Mutating a minibinder against a Megasphaera amidase

The target was N-acetylmuramoyl-L-alanine amidase from Megasphaera.

Target sequence: MKTKKMISALALTVCLALGMTTGSFASPVSEEGAAYTTGVASVDQHMDAAAKARAKAAKASKKDGKMKKDQSGKTEAATPGTTSTAARMTAVASVPRSAKPAGARGVMRNYNPVTDAAPAEPMAVKETHFQFRETLLLRPKTDMIVIHHVGIPDGDTSAAAIHRAHLANGWAGIGYHYVIRKDGTIERGRPLATVGAHAEGQNYHTVGINVTGNFEKEIPTPAQIHSLEGLVAWICKTYSIVPGPSTIVGHRDVNSTDCPGRNLYSLLPQIRKDVARKLNGMDSSYEDKLKKTNFLKMSRKEREAIIMQGASVL

Starting binder sequence: MLTPEIQFDLNKAQIKFFHAVEDNPELNKEGEKQFYIFKKKLRKIKNPEEREKLVKRFISALETFIKKL

Predicted structure:
Amino acid sequence: MKTKKMISALALTVCLALGMTTGSFASPVSEEGAAYTTGVASVDQHMDAAAKARAKAAKASKKDGKMKKDQSGKTEAATPGTTSTAARMTAVASVPRSAKPAGARGVMRNYNPVTDAAPAEPMAVKETHFQFRETLLLRPKTDMIVIHHVGIPDGDTSAAAIHRAHLANGWAGIGYHYVIRKDGTIERGRPLATVGAHAEGQNYHTVGINVTGNFEKEIPTPAQIHSLEGLVAWICKTYSIVPGPSTIVGHRDVNSTDCPGRNLYSLLPQIRKDVARKLNGMDSSYEDKLKKTNFLKMSRKEREAIIMQGASVL
Amino acid sequence: MLTPEIQFDLNKAQIKFFHAVEDNPELNKEGEKQFYIFKKKLRKIKNPEEREKLVKRFISALETFIKKL
């Protein structure tokens, strides 16, 4: 079907659904997005989760505010001493946003792609070069990784499709830092060092990784788990994160949601062990330490057995 | 505000649409325009049942269009 005809068909189909006449074309004038509460929607109840997460985050930020005062003195110097760009990096603190996390300390500053970039990933990452509708902020700390899925459909959803959907919701763009496709391809979301938009109340200290699929209904592919483990291990090394149930979490651990789906969530205990083994495997025996849990060699039946064991504790 | 269930369905349909038209920049741009038009109309409706009905019709329109691709 020719693109021009498909454009007309889309416009007409939507016009009829909205009860509008064909002469009612409005110029696109974007109002500020109102629905910045969670990442990509899944089978989860994100709006209820968002309300609970705001209450939980406000309570946690009050306590963490006292502790963060001590931790703000430990802020790593991730940015080299480049002072010539200070004028371009004027503070966003006066931007009208609904709320700043109560525990955030110091100046929340704009991400500068020249001076603030995280170290390059050691594995292939498909760069996307997305434009965001808002200036992204430099993440003040990184101590947790949150695992997501798309949910529905159970398709192989690209970072680009997620980015467009998030823009359509009035958000700045894709909220995740990475998307892992069904074949294991790792796609860039937000630059790694930036504040995400994937877990309400948690975005100022976490990396968000979306593994595409619906893991309430299907299981992750061996390639997805392999890529996830490699990526998570590198992030843990980069930010000195000790892998464990408080640092490598599912979205459901920090918000009221079923994300990342029971079949991926049930694999997280094993993923944490494999990540810890990779980090300790600074020695040359990396493959030997992973033989027992090498998901690339594991049959579907073996993966299902691990999932069934993990699901019994949900 | 939409219920979490309807908001989930809307987000799913939006992702499905942009995934389906990923290789067509002009359809991507038109989709953005149609989502903007939809959001403007939705904001003006205060009755919760009417809001949900409009969202469901919009979702159906997107899914119908995707099937024709």

No binding measurements lie behind this account, and every structure and effect in it is a prediction.

Round 1 made the mutation P4N, and predicted binding was unchanged. P4, in the binder's first helix, had no lasting contact with the target. The variant could not be placed with confidence, so little could be said about what asparagine did there. The starting design remained the baseline.

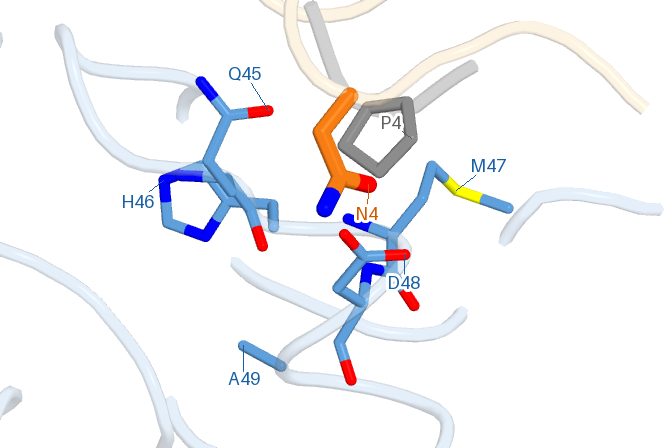
P4N overlaid on the earlier pose near target residues Q45 to A49, with the old side chain gray, the new one orange and the target's residues blue. Only one of the repeated predictions is pictured each time, with dashes for its possible hydrogen bonds; a bond that most other predictions lack is treated as absent in the text.

In round 2, Y36F ranked about level with the baseline and was not kept. Y36, in the second helix, only grazed the target's S30 and E31, and phenylalanine made no steady contact. The pose moved, bringing binder I15 against target P153. The tyrosine hydroxyl apparently contributed little.

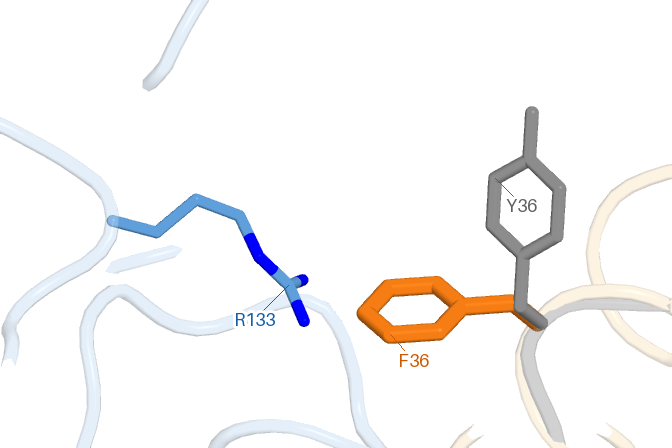
Y36F near target R133, with the old binder overlaid on the new pose.

Round 3 combined P4E and F18Y, which the calculation neither favored nor disfavored. E4 lay near the like charge of target E200. In the first helix, F18 had rested on the target's R164, A165 and A168, whereas Y18 rested on A161, R164 and A165. Another aromatic ring thus seemed acceptable against this target helix, although opposing effects of the two mutations could have cancelled. Neither was retained.

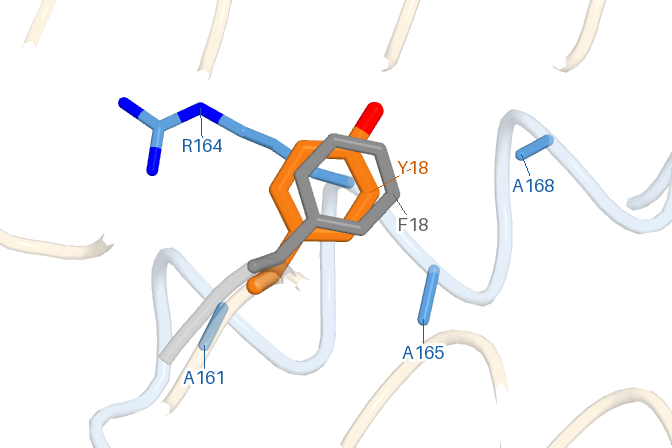
F18Y with target residues A161, R164, A165 and A168.

Round 4 tried L54I in the third helix, with no real change in predicted binding. Both isomers packed against target L18, suggesting that either could supply the nonpolar surface needed there. The second helix traded several contacts as the pose shifted, to no net benefit, and L54 stayed.

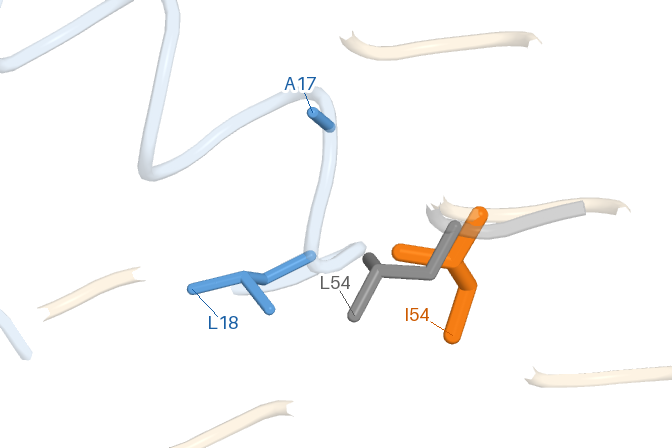
L54I beside target A17 and L18, with the old binder overlaid on the new pose.

I15V and H19N, both in the first helix, came together in round 5 and left the ranking much as it was. I15 had brushed the target's V150 and T157, and the smaller valine held no steady contact. Neither histidine nor asparagine at position 19 engaged the target consistently. The pair was dropped.

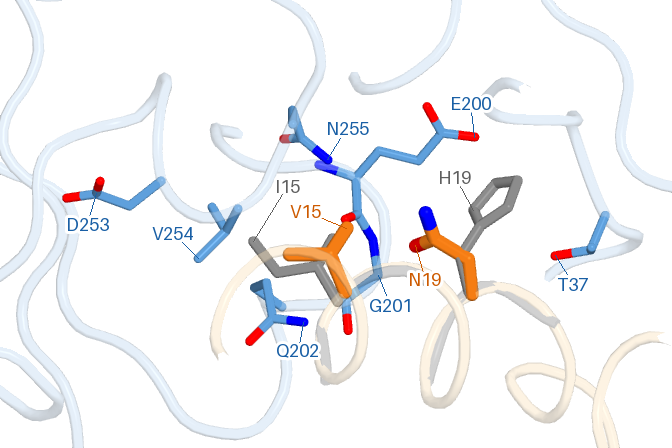
I15V and H19N, with the old binder overlaid on the new pose and target residues including E200, Q202 and D253.

With H19Q, in round 6, the binder was predicted to bind far more tightly. Where histidine had found no steady partner, glutamine packed against target T157 and A161 and hydrogen-bonded to both the side chain and backbone of S158. The pose also shifted, bringing binder K16 onto target I152. Glutamine has the same amide as asparagine on a longer, more flexible arm, and that reach plausibly let it meet the polar groups of this target loop. H19Q entered the baseline.

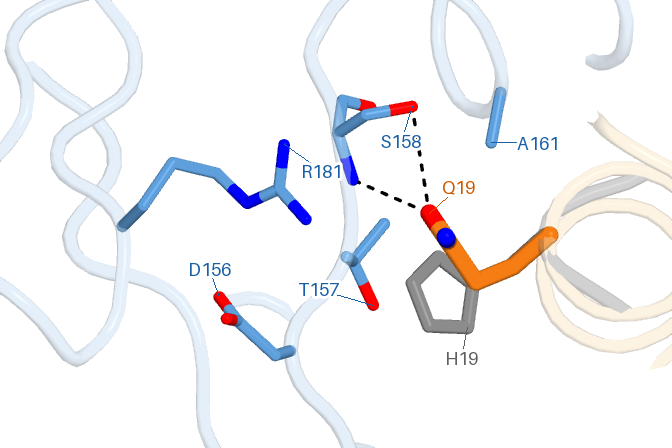
H19Q with target residues including T157, S158 and A161, the old binder overlaid on the new pose.

Round 7 introduced F8K, which was strongly disfavored by the calculation and discarded. In the current baseline, F8 of the first helix made only glancing contact with target P80, T82 and T83, and lysine made none that lasted. The clearer loss was elsewhere, as binder I15 came away from target V150, I152 and A165. Replacing a nonpolar ring with a charge may have changed how the whole helix settled on the target.

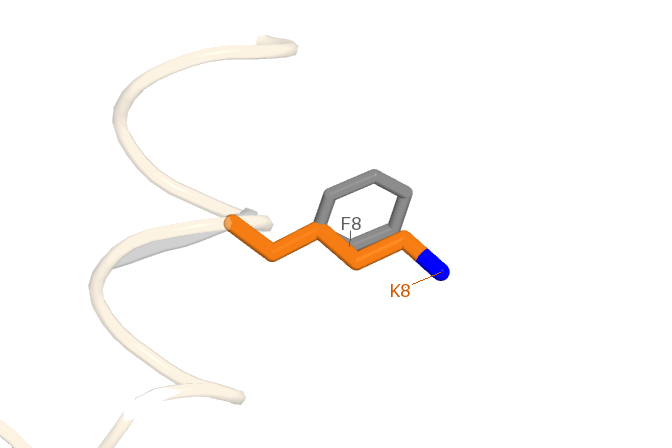
F8K with the old binder overlaid on the new pose and no target residue near enough to draw.

Predicted binding was improved by Y36S in round 8. Neither tyrosine nor serine had a steady target contact, although binder A61 came to rest on target T13 in the shifted pose. That contact had also appeared with F8K, so the contacts did not really explain the gain. S36 was carried forward.

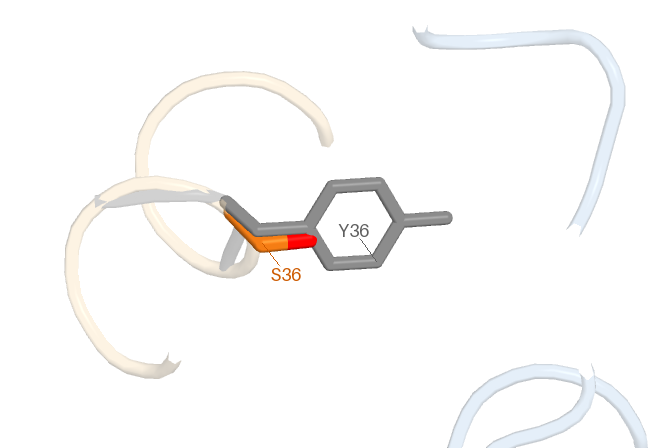
Y36S with the old binder overlaid on the new pose and no target residue within drawing range.

Round 9 tested E22D, and the variant ranked far worse. E22, in the loop after the first helix, had hydrogen-bonded to target S158, while aspartate merely skimmed S158 and A160. Binder F18 also lost touch with target A168. Since the charge was the same, the likely cause was length: a side chain shorter by one methylene could no longer deliver its carboxylate to the serine. The baseline kept E22.

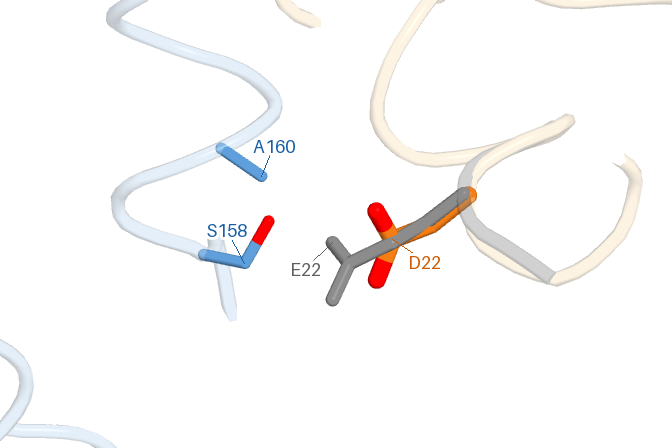
E22D beside target S158 and A160, with the old binder overlaid on the new pose.

The L27F variant of round 10 was predicted to bind more weakly and was set aside. L27, in the second helix, lay on target M6 and I7, and phenylalanine reached L10 as well. However, binder E26 left target T3, and binder E30 left target L10. The rigid ring may have been too bulky here, adding contact for itself at its neighbors' expense.

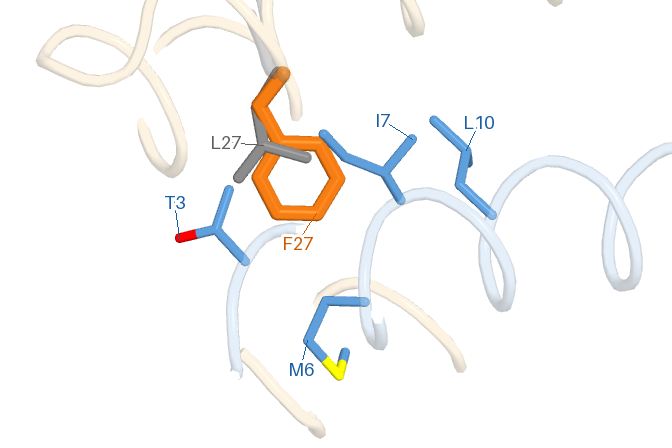
L27F with target residues T3, M6, I7 and L10.

In round 11, Q14F was favored by the calculation and joined the baseline. Q14, in the first helix, had packed on target A165 and hydrogen-bonded to N169. Phenylalanine gave up that bond but covered A165, A168 and N169, while binder Q7 picked up a hydrogen bond to N169. Alanines leave a low, nonpolar patch on a helix, which a flat ring could probably cover better than an amide could.

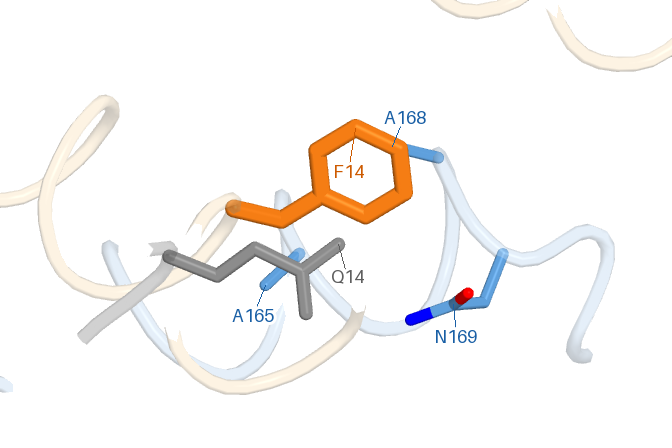
Q14F with target residues A165, A168 and N169.

Round 12 made F18L, and predicted binding was sharply reduced. F18 had spread across target A161, R164, A165 and A168. The leucine variant had no reliable pose, so its contacts could not be read. Taken with the tolerance of tyrosine in round 3, this suggested that the site needed a broad aromatic face and that hydrophobicity alone was insufficient. F18 was retained.

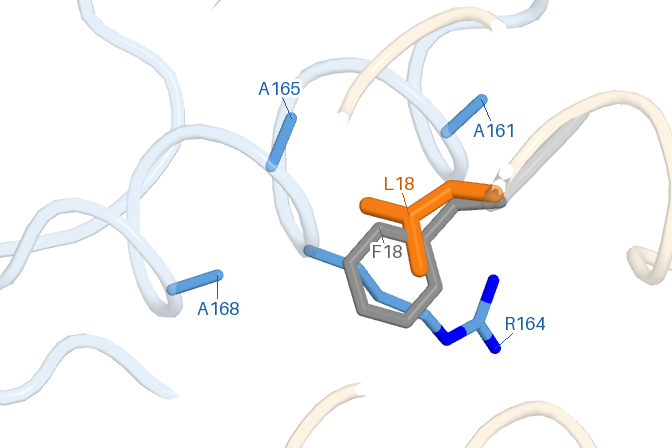
F18L overlaid on the earlier pose, with target A161, R164, A165 and A168.

F8I, in round 13, ranked about the same as the baseline and was not adopted. F8 by now had no steady contact, whereas isoleucine packed against target T85, A86 and M89. Meanwhile binder Q7 and N11 lost their hydrogen bonds to target N169, and binder I15 moved from target I152 to P153. Gains and losses perhaps balanced. Together with F8K, this suggested that position 8 accepted another nonpolar residue more readily than a positive charge.

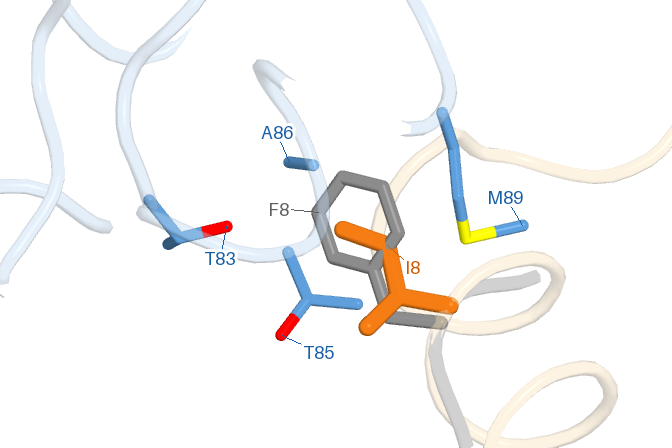
F8I with target T83, T85, A86 and M89, the old binder overlaid on the new pose.

Round 14 paired K12L with N28R, and the design ranked better. In the first helix, leucine packed on target I152 as lysine had, offering a wholly nonpolar partner. In the second, N28 had both packed on and hydrogen-bonded to target R164, and arginine kept the packing but lost the bond and brought like charges close. Binder K39 gained a hydrogen bond to the backbone of target N169, while binder Q19 exchanged its bonds to target S158 for a bond to T157 and left A161. Leucine looked the more natural chemical fit, but neither mutation was tested alone, so neither could be credited. Both passed into the baseline.

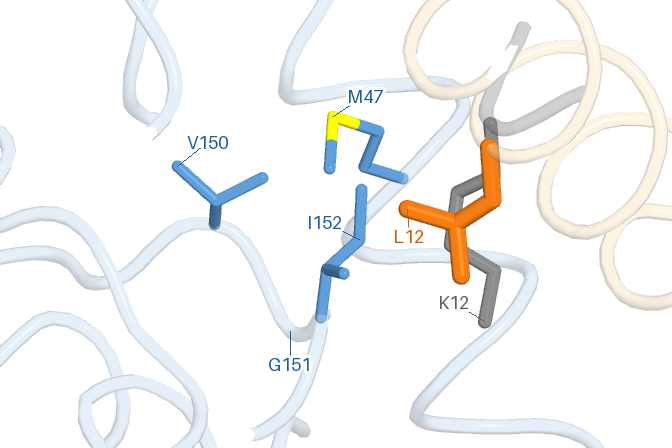
K12L with target residues M47, V150, G151 and I152.

In round 15, R57N made no appreciable difference to predicted binding. R57, in the third helix, had packed on target A17 and hydrogen-bonded to its backbone, while the shorter asparagine hardly reached it. That bond evidently counted for little, though R57 stayed in place.

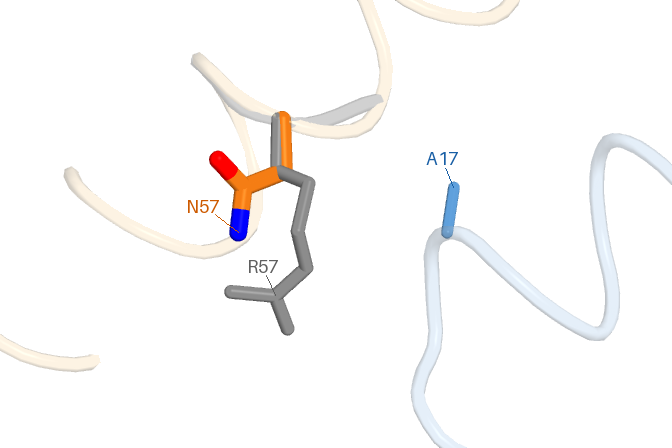
R57N beside target A17, with the old binder overlaid on the new pose.

Round 16 tried L27M, and predicted binding was again unchanged. Methionine covered target M6, I7 and L10, just as leucine now did, and binder Q34 regained contact with target L10. A flexible aliphatic chain seemed to fit where the phenylalanine ring had been disfavored. The mutation was not kept.

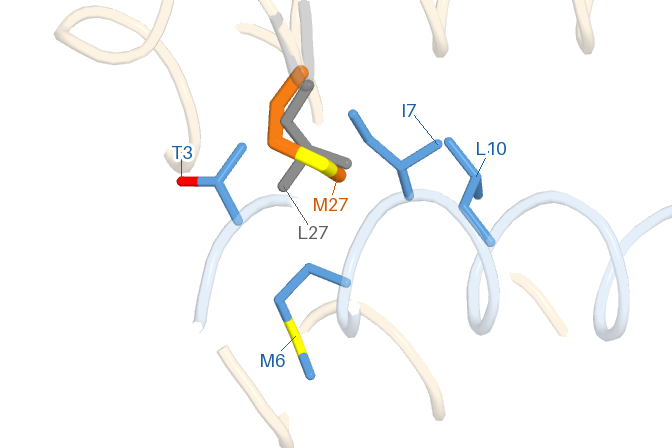
L27M with target T3, M6, I7 and L10, the old binder overlaid on the new pose.

The best design overall was the baseline from round 14, carrying K12L, Q14F, H19Q, N28R and Y36S. It ranked far better than the starting design, and its interface was predicted with confidence.

Final binder sequence: MLTPEIQFDLNLAFIKFFQAVEDNPELRKEGEKQFSIFKKKLRKIKNPEEREKLVKRFISALETFIKKL

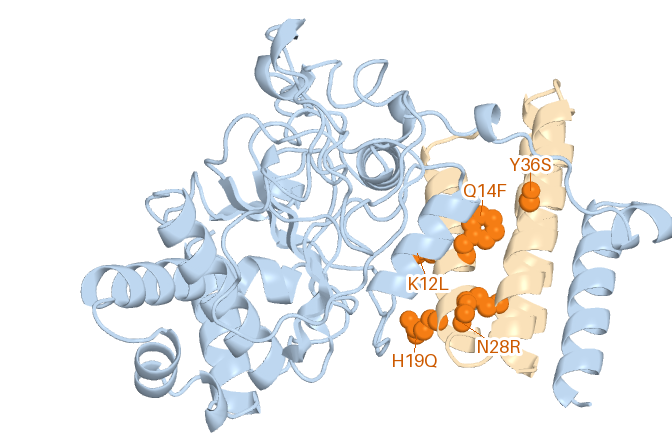
The whole final complex, with the target pale blue, the binder pale orange and the side chains that differ from the start as orange spheres.

For this target, the predictions favored aromatic rings at binder positions 14 and 18, laid over the alanine-rich target helix from A161 to N169. Beside them, they favored long polar side chains, Q19 and E22, that could reach the target loop at T157 and S158. Binder L12 and I15 supplied nonpolar cover around target I152, and binder Q7, N11 and K39 hydrogen-bonded to target N169, although the separate worth of these contacts was not established.

The target's N-terminal helix offered a largely hydrophobic surface from M6 to L18, met by binder residues including F17, L27, F38, L54, F58 and F65. The aromatic residues in this group went untested, but the calculation accepted leucine or methionine at 27 and leucine or isoleucine at 54. It also preferred serine to tyrosine at 36, for reasons the contacts left open. The changes to avoid, according to the predictions, were leucine in place of the ring at 18, a shorter acid at 22, a bulky ring at 27 and lysine at 8.